The target was the protein Polyketide cyclase / dehydrase and lipid transport.

Target sequence: MPTVSRTFSVSPPPRVVVEYLKDFANAVEWDPGTQRCTRIDSGAIDVGASWHNVSRIFGFTAELTYTLDTLGDGSIVFVGKNKGSTSVERIYIDAASTGSVITYRNELEMHGLLVLLNPLLKLAFEKLANETEKQLTTVLNRLPIEEKK

Starting minibinder sequence: LRREDAERVEVDGYTVLIFRDGEPVGEEFDDASEEALERGERIAEEVAREHGFSRVALRKPLVLEGVRYLVYKTAVREPDGEMAARFIFVPAD

Folding the sequences together gives this model.
């Protein structure tokens, strides 16, 4: 199962980062591959919220349903599924003197015969993780530092 | 992506392209000047603001149909609640 992880610093405090990232529709802004992301259920975002995500990666289109599995003060886990794959997006947000330290971890499990592609997927995942770190850093650093209180 | 399929906006004498769909692909380049990068971001942010798009982030510089573009990814929330990507192409030269 291919897994990638990146740890990097951003300027907003953890609560601002969590409030932005818990809405997976915002992945259109920070995930290089996401083309569309639509909330499926309604109401406040809490565990069990779900989104339909359409992504294009290297000319390949993937559609997954993501569910918010974990939402804490410094942790967010999304689980995305379709017929051929399961993706687990883990985001950990720790306080730091300069704002927050983000740990972004993505795990992709291919099902059936597609598991044979895992060595190639690992290389692609490392490239995408570099791009995701760059985009997340850019987007998060442009969020308002002082949230309404 | 083809240039003729884009929405066109004129900013500061540059023809800026806006695409709604598709992954931007093309020959990448890495020799844009600091002036071009600063101008491109300023123009892209102006276009995004005027269209109600979110903040822009430089995705990659690429060549489309012989023209060198700085490509910015942004997003819009549609009336039905869908978040969708938009791509803003600002001429690099």
């Amino acid at each position: 199962m291919p897994t990638v992880s990146r740890t990097f610093s951003v300027s907003p405090p953890p609560r601002v980062v969590v409030e932005y990232l818990k809405d997976f529709a915002n992945a259109v802004e920070w995930d290089p591959g996401t083309q569309r992301c639509t909330r499926i259920d309604s109401g406040a975002i809490d565990v069990g919220a779900s989104w339909h995500n359409v992504s294009r990666i290297f000319g390949f289109t993937a559609e997954l349903t993501y569910t918010l599995d974990t939402l804490g003060d410094g942790s967010i886990v999304f689980v995305g599924k379709n017929k051929g794959s399961t993706s687990v997006e883990r985001i950990y947000i720790d306080a730091a003197s300069t704002g927050s330290v983000i740990t972004y971890r993505n795990e992709l499990e291919m099902h059936g015969l597609l598991v044979l592609l895992n060595p190639l997927l690992k290389l692609a995942f490392e490239k995408l993780a570099n791009e995701t770190e760059k985009q997340l850093t850019t987007v998060l650093n442009r969020l308002p530092i002082e949230e309404k209180k | 992506l083809r240039r003729e399929d884009a929405e066109r906006v004129e900013v500061d004498g540059y023809t800026v392209l806006i695409f709604r769909d598709g992954e931007p692909v093309g020959e990448e380049f890495d020799d844009a000047s600091e002036e071009a990068l600063e101008r491109g971001e300023r123009i892209a942010e102006e276009v995004a603001r005027e269209h109600g798009f979110s903040r822009v982030a430089l995705r990659k510089p690429l060549v489309l149909e012989g023209v060198r573009y700085l490509v910015y990814k942004t997003a819009v929330r549609e009336p039905d609640g869908e978040m969708a990507a938009r791509f803003i192409f600002v001429p690099a030269d």

All structures and binding effects were computed, not measured.

## Mutant 1: L58E

The edit L58E fell in binder strand 3, where the leucine's backbone hydrogen-bonded to target Q135. In summary, L58E was a large predicted setback, and the starting design remained the running best. No reliable binding pose emerged. Glutamate can make the same backbone bond, so the likelier problem was a charge where the binder needed a hydrophobic side chain.

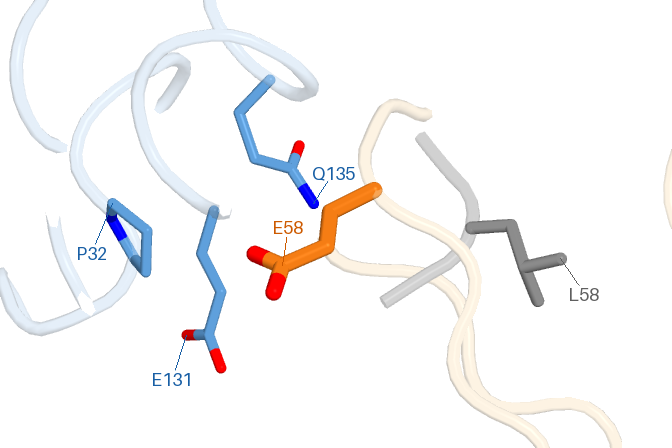
L58E laid onto the earlier design's pose, with the old side chain in gray, the new one in orange, and target P32, E131 and Q135 in blue. The close-ups each come from a single predicted structure, whose polar contacts are dashed; a bond that most other predictions lack is treated as absent in the text.

## Mutant 2: S54Y and R77W

S54Y replaced a binder loop serine that hydrogen-bonded to target E29, and R77W replaced a strand 4 arginine salt-bridged to target D23. Together they were predicted to impair binding severely, and both were dropped. The complex could not be modelled with confidence. Bulky aromatics may have suited these acidic partners poorly, though neither edit was tested alone.

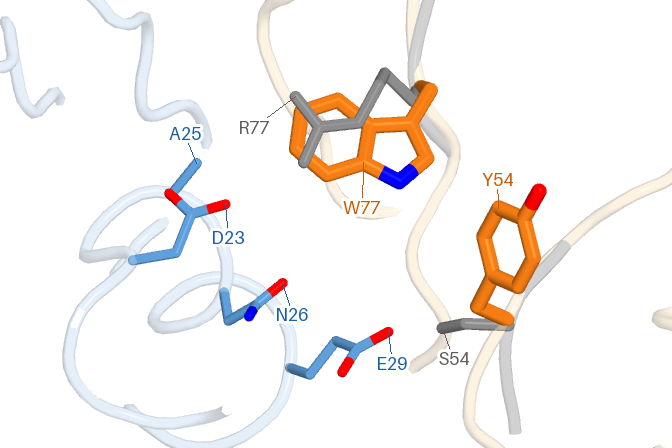
S54Y and R77W laid onto the earlier design's pose, near target D23, A25, N26 and E29.

## Mutant 3: A57H

A57H enlarged a strand 3 residue that only grazed target Q135, T138 and R142. With this edit, the binder was predicted to bind much as before, so alanine stayed. The histidine rested against target V139, a gain perhaps offset by binder R55 now lying near the like charge of target R142.

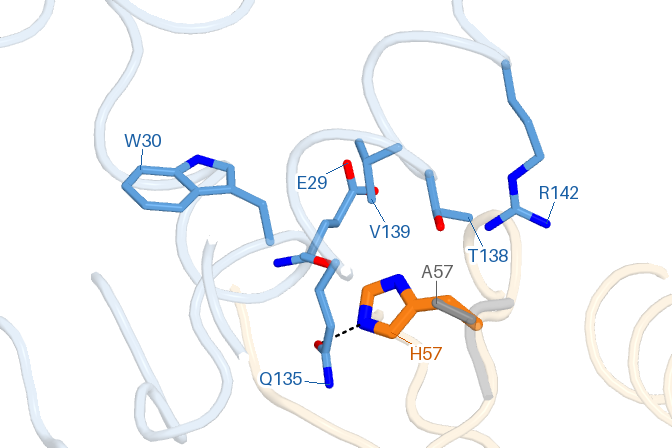
A57H among target residues including Q135, T138, V139 and R142.

## Mutant 4: E41P and E82D

E41P altered a helix 1 glutamate salt-bridged to target R142. E82D shortened a strand 5 glutamate that lay against target R36 and T38 and paired with the charge of R36. The pair amounted to a predicted setback and was discarded. No trustworthy pose was found. Proline tends to disrupt helices, which offered one explanation, but the shorter acid could also have contributed.

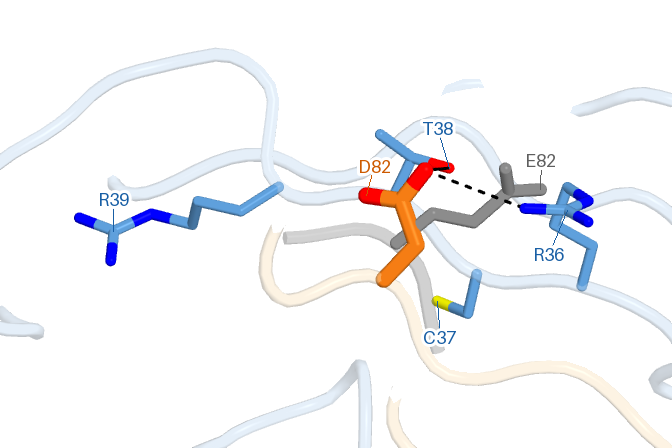
E82D beside target R36, C37, T38 and R39.

## Mutant 5: F87Y

F87Y added a hydroxyl to a strand 5 phenylalanine that just brushed target Q35. The edit was predicted to improve binding, and this mutant became the running best. Y87 hydrogen-bonded to target Q35. The likely advantage was that tyrosine kept the aromatic ring while giving a nearby amide a polar partner.

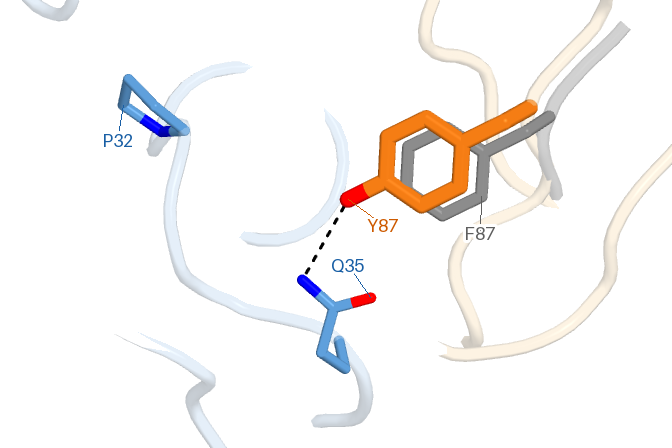
F87Y beside target P32 and Q35.

## Mutant 6: E45D

E45D shortened a helix 1 glutamate that, in the running best, made only slight contact with target R142. Carrying E45D, the binder was expected to bind about as before, and the edit was not kept. D45 formed a salt bridge with target R142. Glutamate had made that bridge in the starting design, so either acid seemed able to serve.

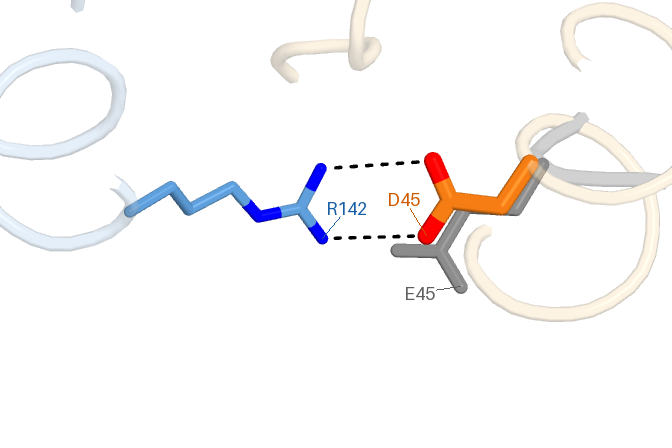
E45D beside target R142.

## Mutant 7: A85P

A85P changed a strand 5 alanine that sat against target Q35 and shared a backbone-to-backbone hydrogen bond with it. The computed verdict on A85P was a large setback, and alanine was retained. The mutant had no dependable pose. Proline lacks an amide hydrogen and fits strands poorly, so it plausibly broke the pairing between the two backbones.

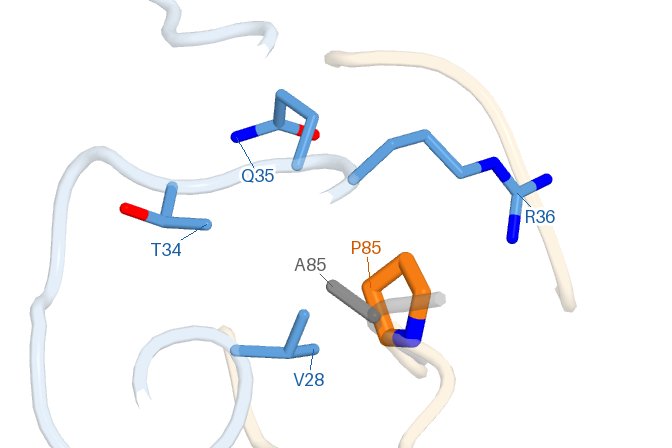
A85P near target V28, T34, Q35 and R36.

## Mutant 8: E82A and M83T

E82A and M83T changed neighbours in strand 5. Binder E82 had touched target T38 and salt-bridged to target R36, while M83 had lain against target A25 and V28 and bonded backbone to backbone with target C37. The pair was predicted to improve binding, and both edits joined the running best.

A82 still touched target T38, and T83 kept the contacts with target V28 and C37. Binder E78 and D80 now bridged to target R36, while binder D21 lost its bridge to that arginine and binder G22 lost its backbone bond to target Q35. Rearranged charge pairing may have helped, but neither edit could be credited alone.

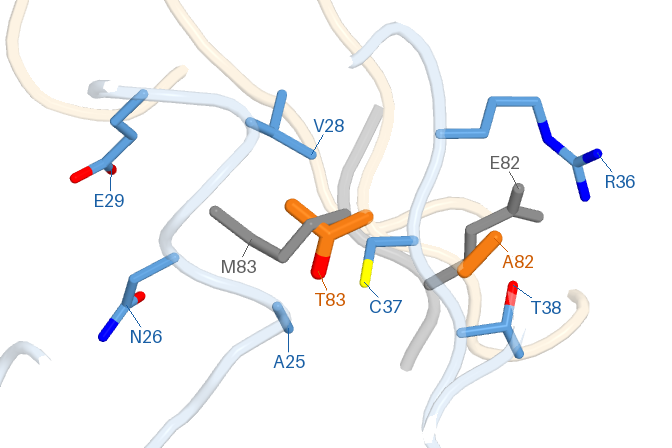
E82A and M83T with target residues including A25, V28, R36, C37 and T38.

## Mutant 9: R59H and A82E

R59H replaced a strand 3 arginine salt-bridged to target E131, and A82E restored glutamate where alanine touched target T38. So edited, the binder was predicted to bind less readily, and the running best stood.

H59 hydrogen-bonded to target Q135, and binder R55 gained contact with target V139. E82 paired with target R36, which lost its bridges to binder E78 and D80. Histidine is shorter than arginine and mostly uncharged, so losing the bridge to target E131 was a plausible cost, though the edits were not separated.

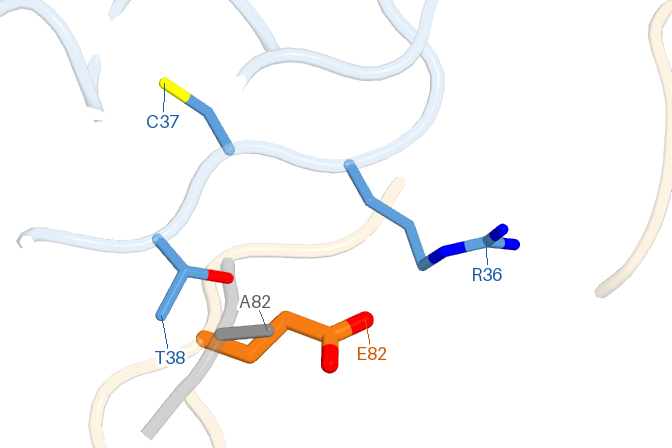
A82E beside target R36, C37 and T38.

## Mutant 10: E23Q and K60L

E23Q neutralized a loop glutamate that hydrogen-bonded to the backbone of target F58 and sat near the like charge of target E131. K60L replaced a strand 3 lysine that scarcely reached that same E131. These edits were expected to impair binding and were left behind.

Q23 bonded to the backbone of target P32 instead, and L60 had no lasting target contact. Binder R55 left target E29 to lie against the similarly charged target R142, and binder A57 lost contact with target T138. These shifts may have outweighed any relief of repulsion at binder position 23.

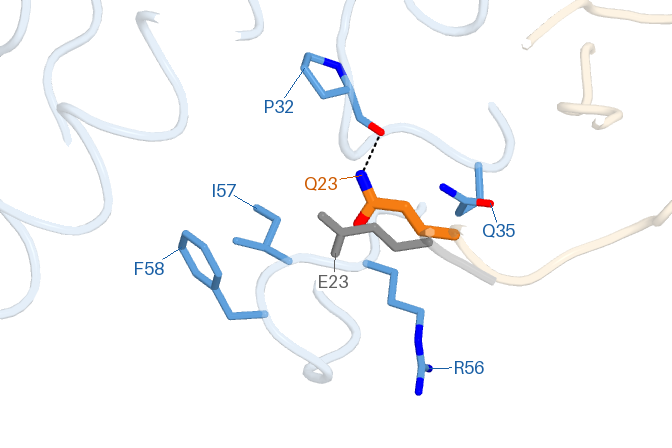
E23Q near target P32, Q35, R56, I57 and F58.

## Mutant 11: Y14L and A82E

Y14L changed a strand 2 tyrosine with no stable target contact, while A82E again replaced the alanine touching target T38. Overall, the prediction was a neutral change, and neither edit was adopted.

L14 also made no stable contact, and binder R55 traded its bridge with target E29 for a position near target R142. E82 again took over target R36 from binder E78 and D80. That exchange seemed tolerable, which pointed to R59H as the likelier problem in mutant 9.

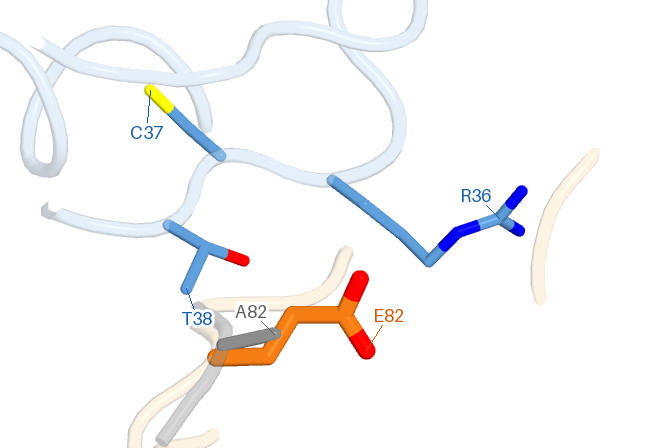
A82E with target R36, C37 and T38.

## Mutant 12: R55M

R55M removed the charge of a loop arginine salt-bridged to target E29. It made little difference to predicted binding, so arginine stayed. M55 nestled against target Y20, V139 and R142. Packing by the flexible methionine may have roughly repaid the lost salt bridge.

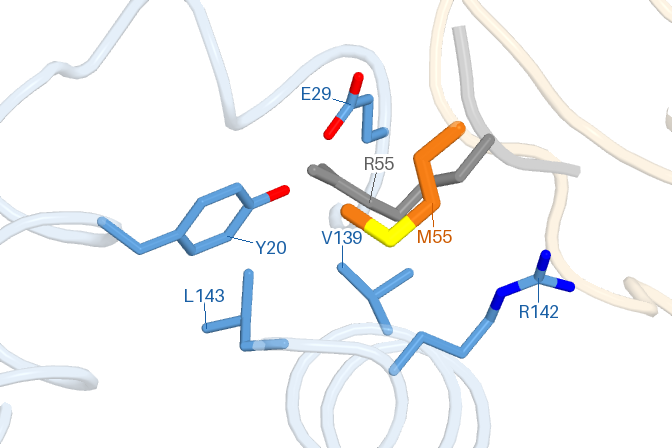
R55M among target Y20, E29, V139, R142 and L143.

## Mutant 13: G22I

G22I put a branched side chain on a loop glycine that lightly touched target Q35 and R56. With G22I, the binder was predicted to bind more readily, and the edit entered the running best. I22 hydrogen-bonded through its backbone to target Q35. Since isoleucine restricts the backbone far more than glycine does, it may have held the loop in a suitable shape.

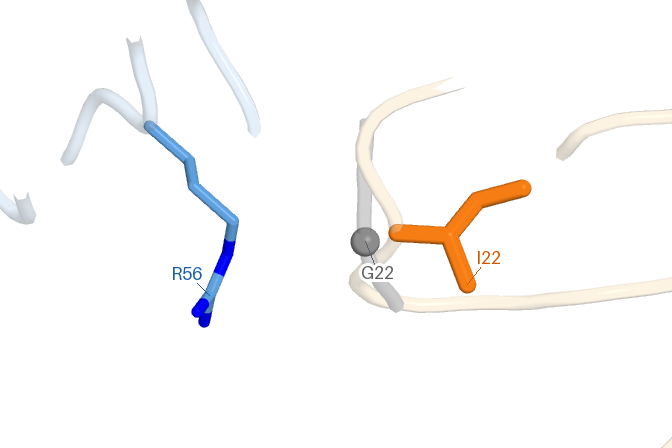
G22I beside target R56.

## Mutant 14: T74Y

T74Y enlarged a strand 4 threonine in marginal contact with target V28. In short, T74Y was a predicted setback and was not carried forward. Y74 found no consistent partner on the target. Binder D21 gained a backbone bond to target R56, but binder E45, S54 and A75 lost their respective contacts with target R142, E29 and V28. Such scattered losses suggested that the large ring shifted how the binder sat.

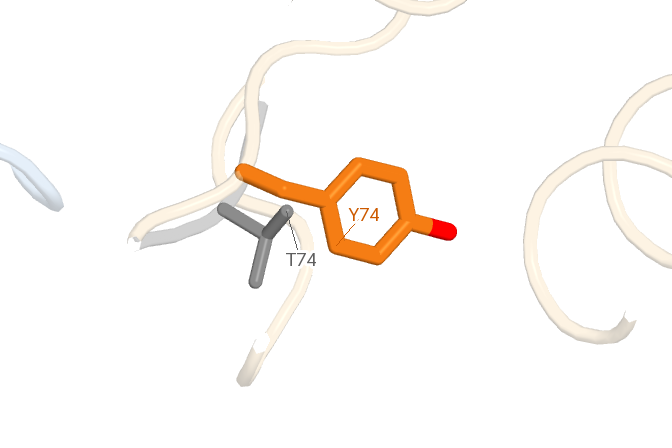
T74Y, with no target residue close enough to be drawn.

## Mutant 15: R55L

R55L replaced the loop arginine that still paired with target E29. This edit was computed to impair binding, and the running best was unchanged. L55 lay against target R142, without the contacts to target Y20 and V139 that methionine had made. The shorter, branched leucine perhaps could not pack well enough to offset the lost bridge, although methionine had been tried before G22I was present.

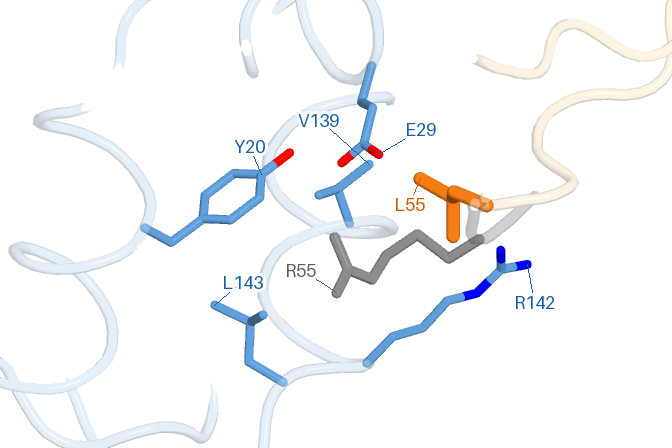
R55L among target Y20, E29, V139, R142 and L143.

## Mutant 16: E78D and D80Y

E78D in strand 4 and D80Y in the following loop changed acids that both salt-bridged to target R36. Bearing these edits, the binder was expected to bind less readily, and both were rejected. Neither new residue held a contact with the target. Shortening one acid and removing the other likely left target R36 without charge partners.

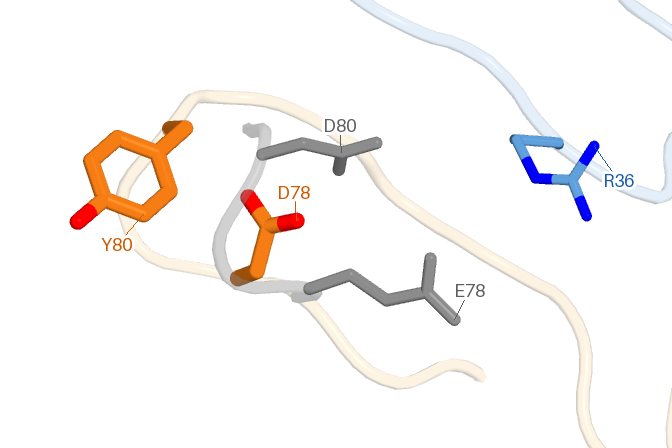
E78D and D80Y near target R36.

## Mutant 17: A85L

A85L enlarged the strand 5 alanine that touched target Q35 and paired with its backbone. The modelled result for A85L was a setback, so alanine remained.

L85 kept those contacts and also reached target V28. However, binder K73 lost its bonds to the backbone of target P32 and T34 while gaining one to target Q135, and binder E23 lost its bond to the backbone of target G59. The extra bulk seemingly disturbed nearby polar contacts.

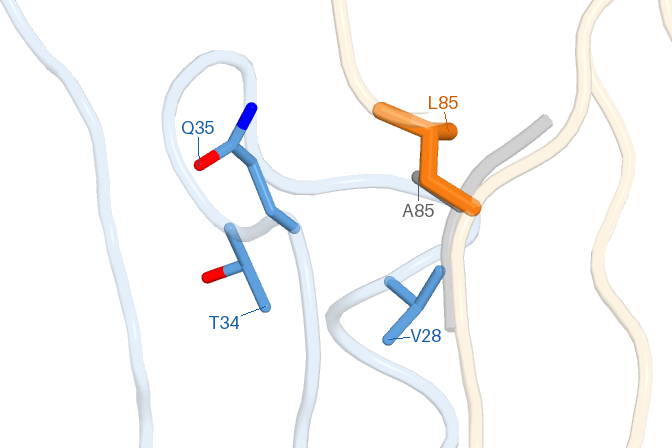
A85L beside target V28, T34 and Q35.

## Mutant 18: D21Q and E41D

D21Q neutralized a loop aspartate salt-bridged to target R56, and E41D shortened the helix 1 glutamate bridged to target R142. The combination was predicted to impair binding and was set aside. Q21 rested against target R36, while D41 no longer held on to the target. Losing either salt bridge, or both, could have explained the result.

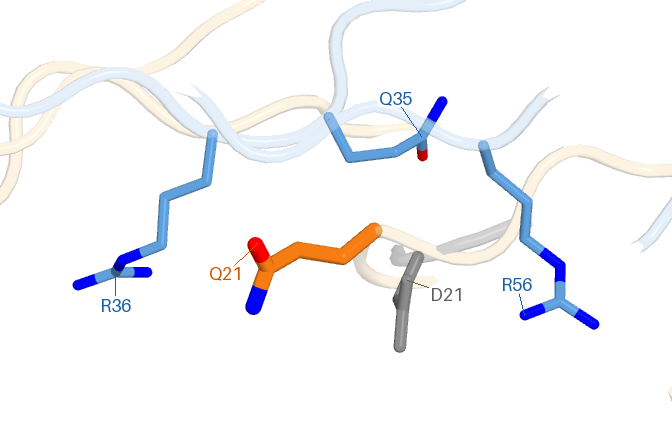
D21Q near target Q35, R36 and R56.

## The design and its target

The overall best was mutant 13, which carried G22I, E82A, M83T and F87Y and was predicted to be far better than the starting design.

Its sequence: LRREDAERVEVDGYTVLIFRDIEPVGEEFDDASEEALERGERIAEEVAREHGFSRVALRKPLVLEGVRYLVYKTAVREPDGATAARYIFVPAD

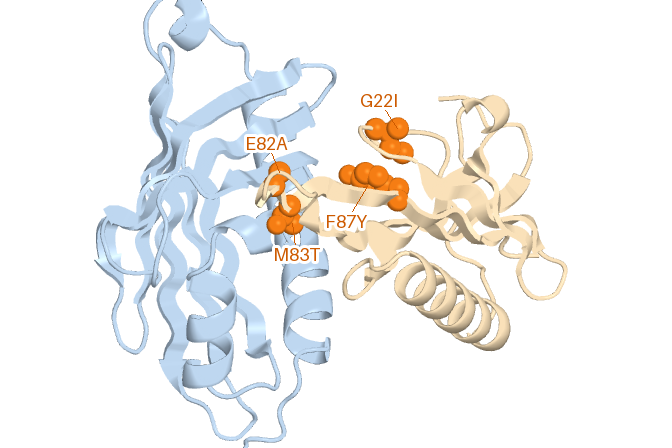
The whole final complex, with the target in pale blue, the binder in pale orange and side chains that differ from the start as orange spheres.

The predictions favored a binder whose strand 5 paired with the target backbone, T83 with target C37 and A85 with target Q35. Small side chains suited this stretch, with alanine at 85 and the combination of A82 and T83. Target Q35 also took hydrogen bonds from binder Y87 and the backbone of binder I22. Nearby, binder A75 packed against target V28, and K73 bonded to the backbone of target V28, D31, P32 and T34, though neither binder position was varied.

Around this centre, the predictions favored complementary charges. Binder acids met target arginines: D21 with R56, E78 and D80 with R36, and E41 and E45 with R142. Binder R59 paired with target E131, binder S54 and R55 engaged target E29, and binder E23 bonded to the backbone of target F58 and G59. Aspartate at binder position 45 and methionine at 55 were tolerated.

The predictions argued against proline or leucine at binder position 85, glutamate at 58, tyrosine at 74 and leucine at 55. Less certainly, because those edits came in pairs, they also disfavored proline in helix 1, aromatics in place of polar contacts at 54, 77 and 80, and shortened acids at 41 and 78.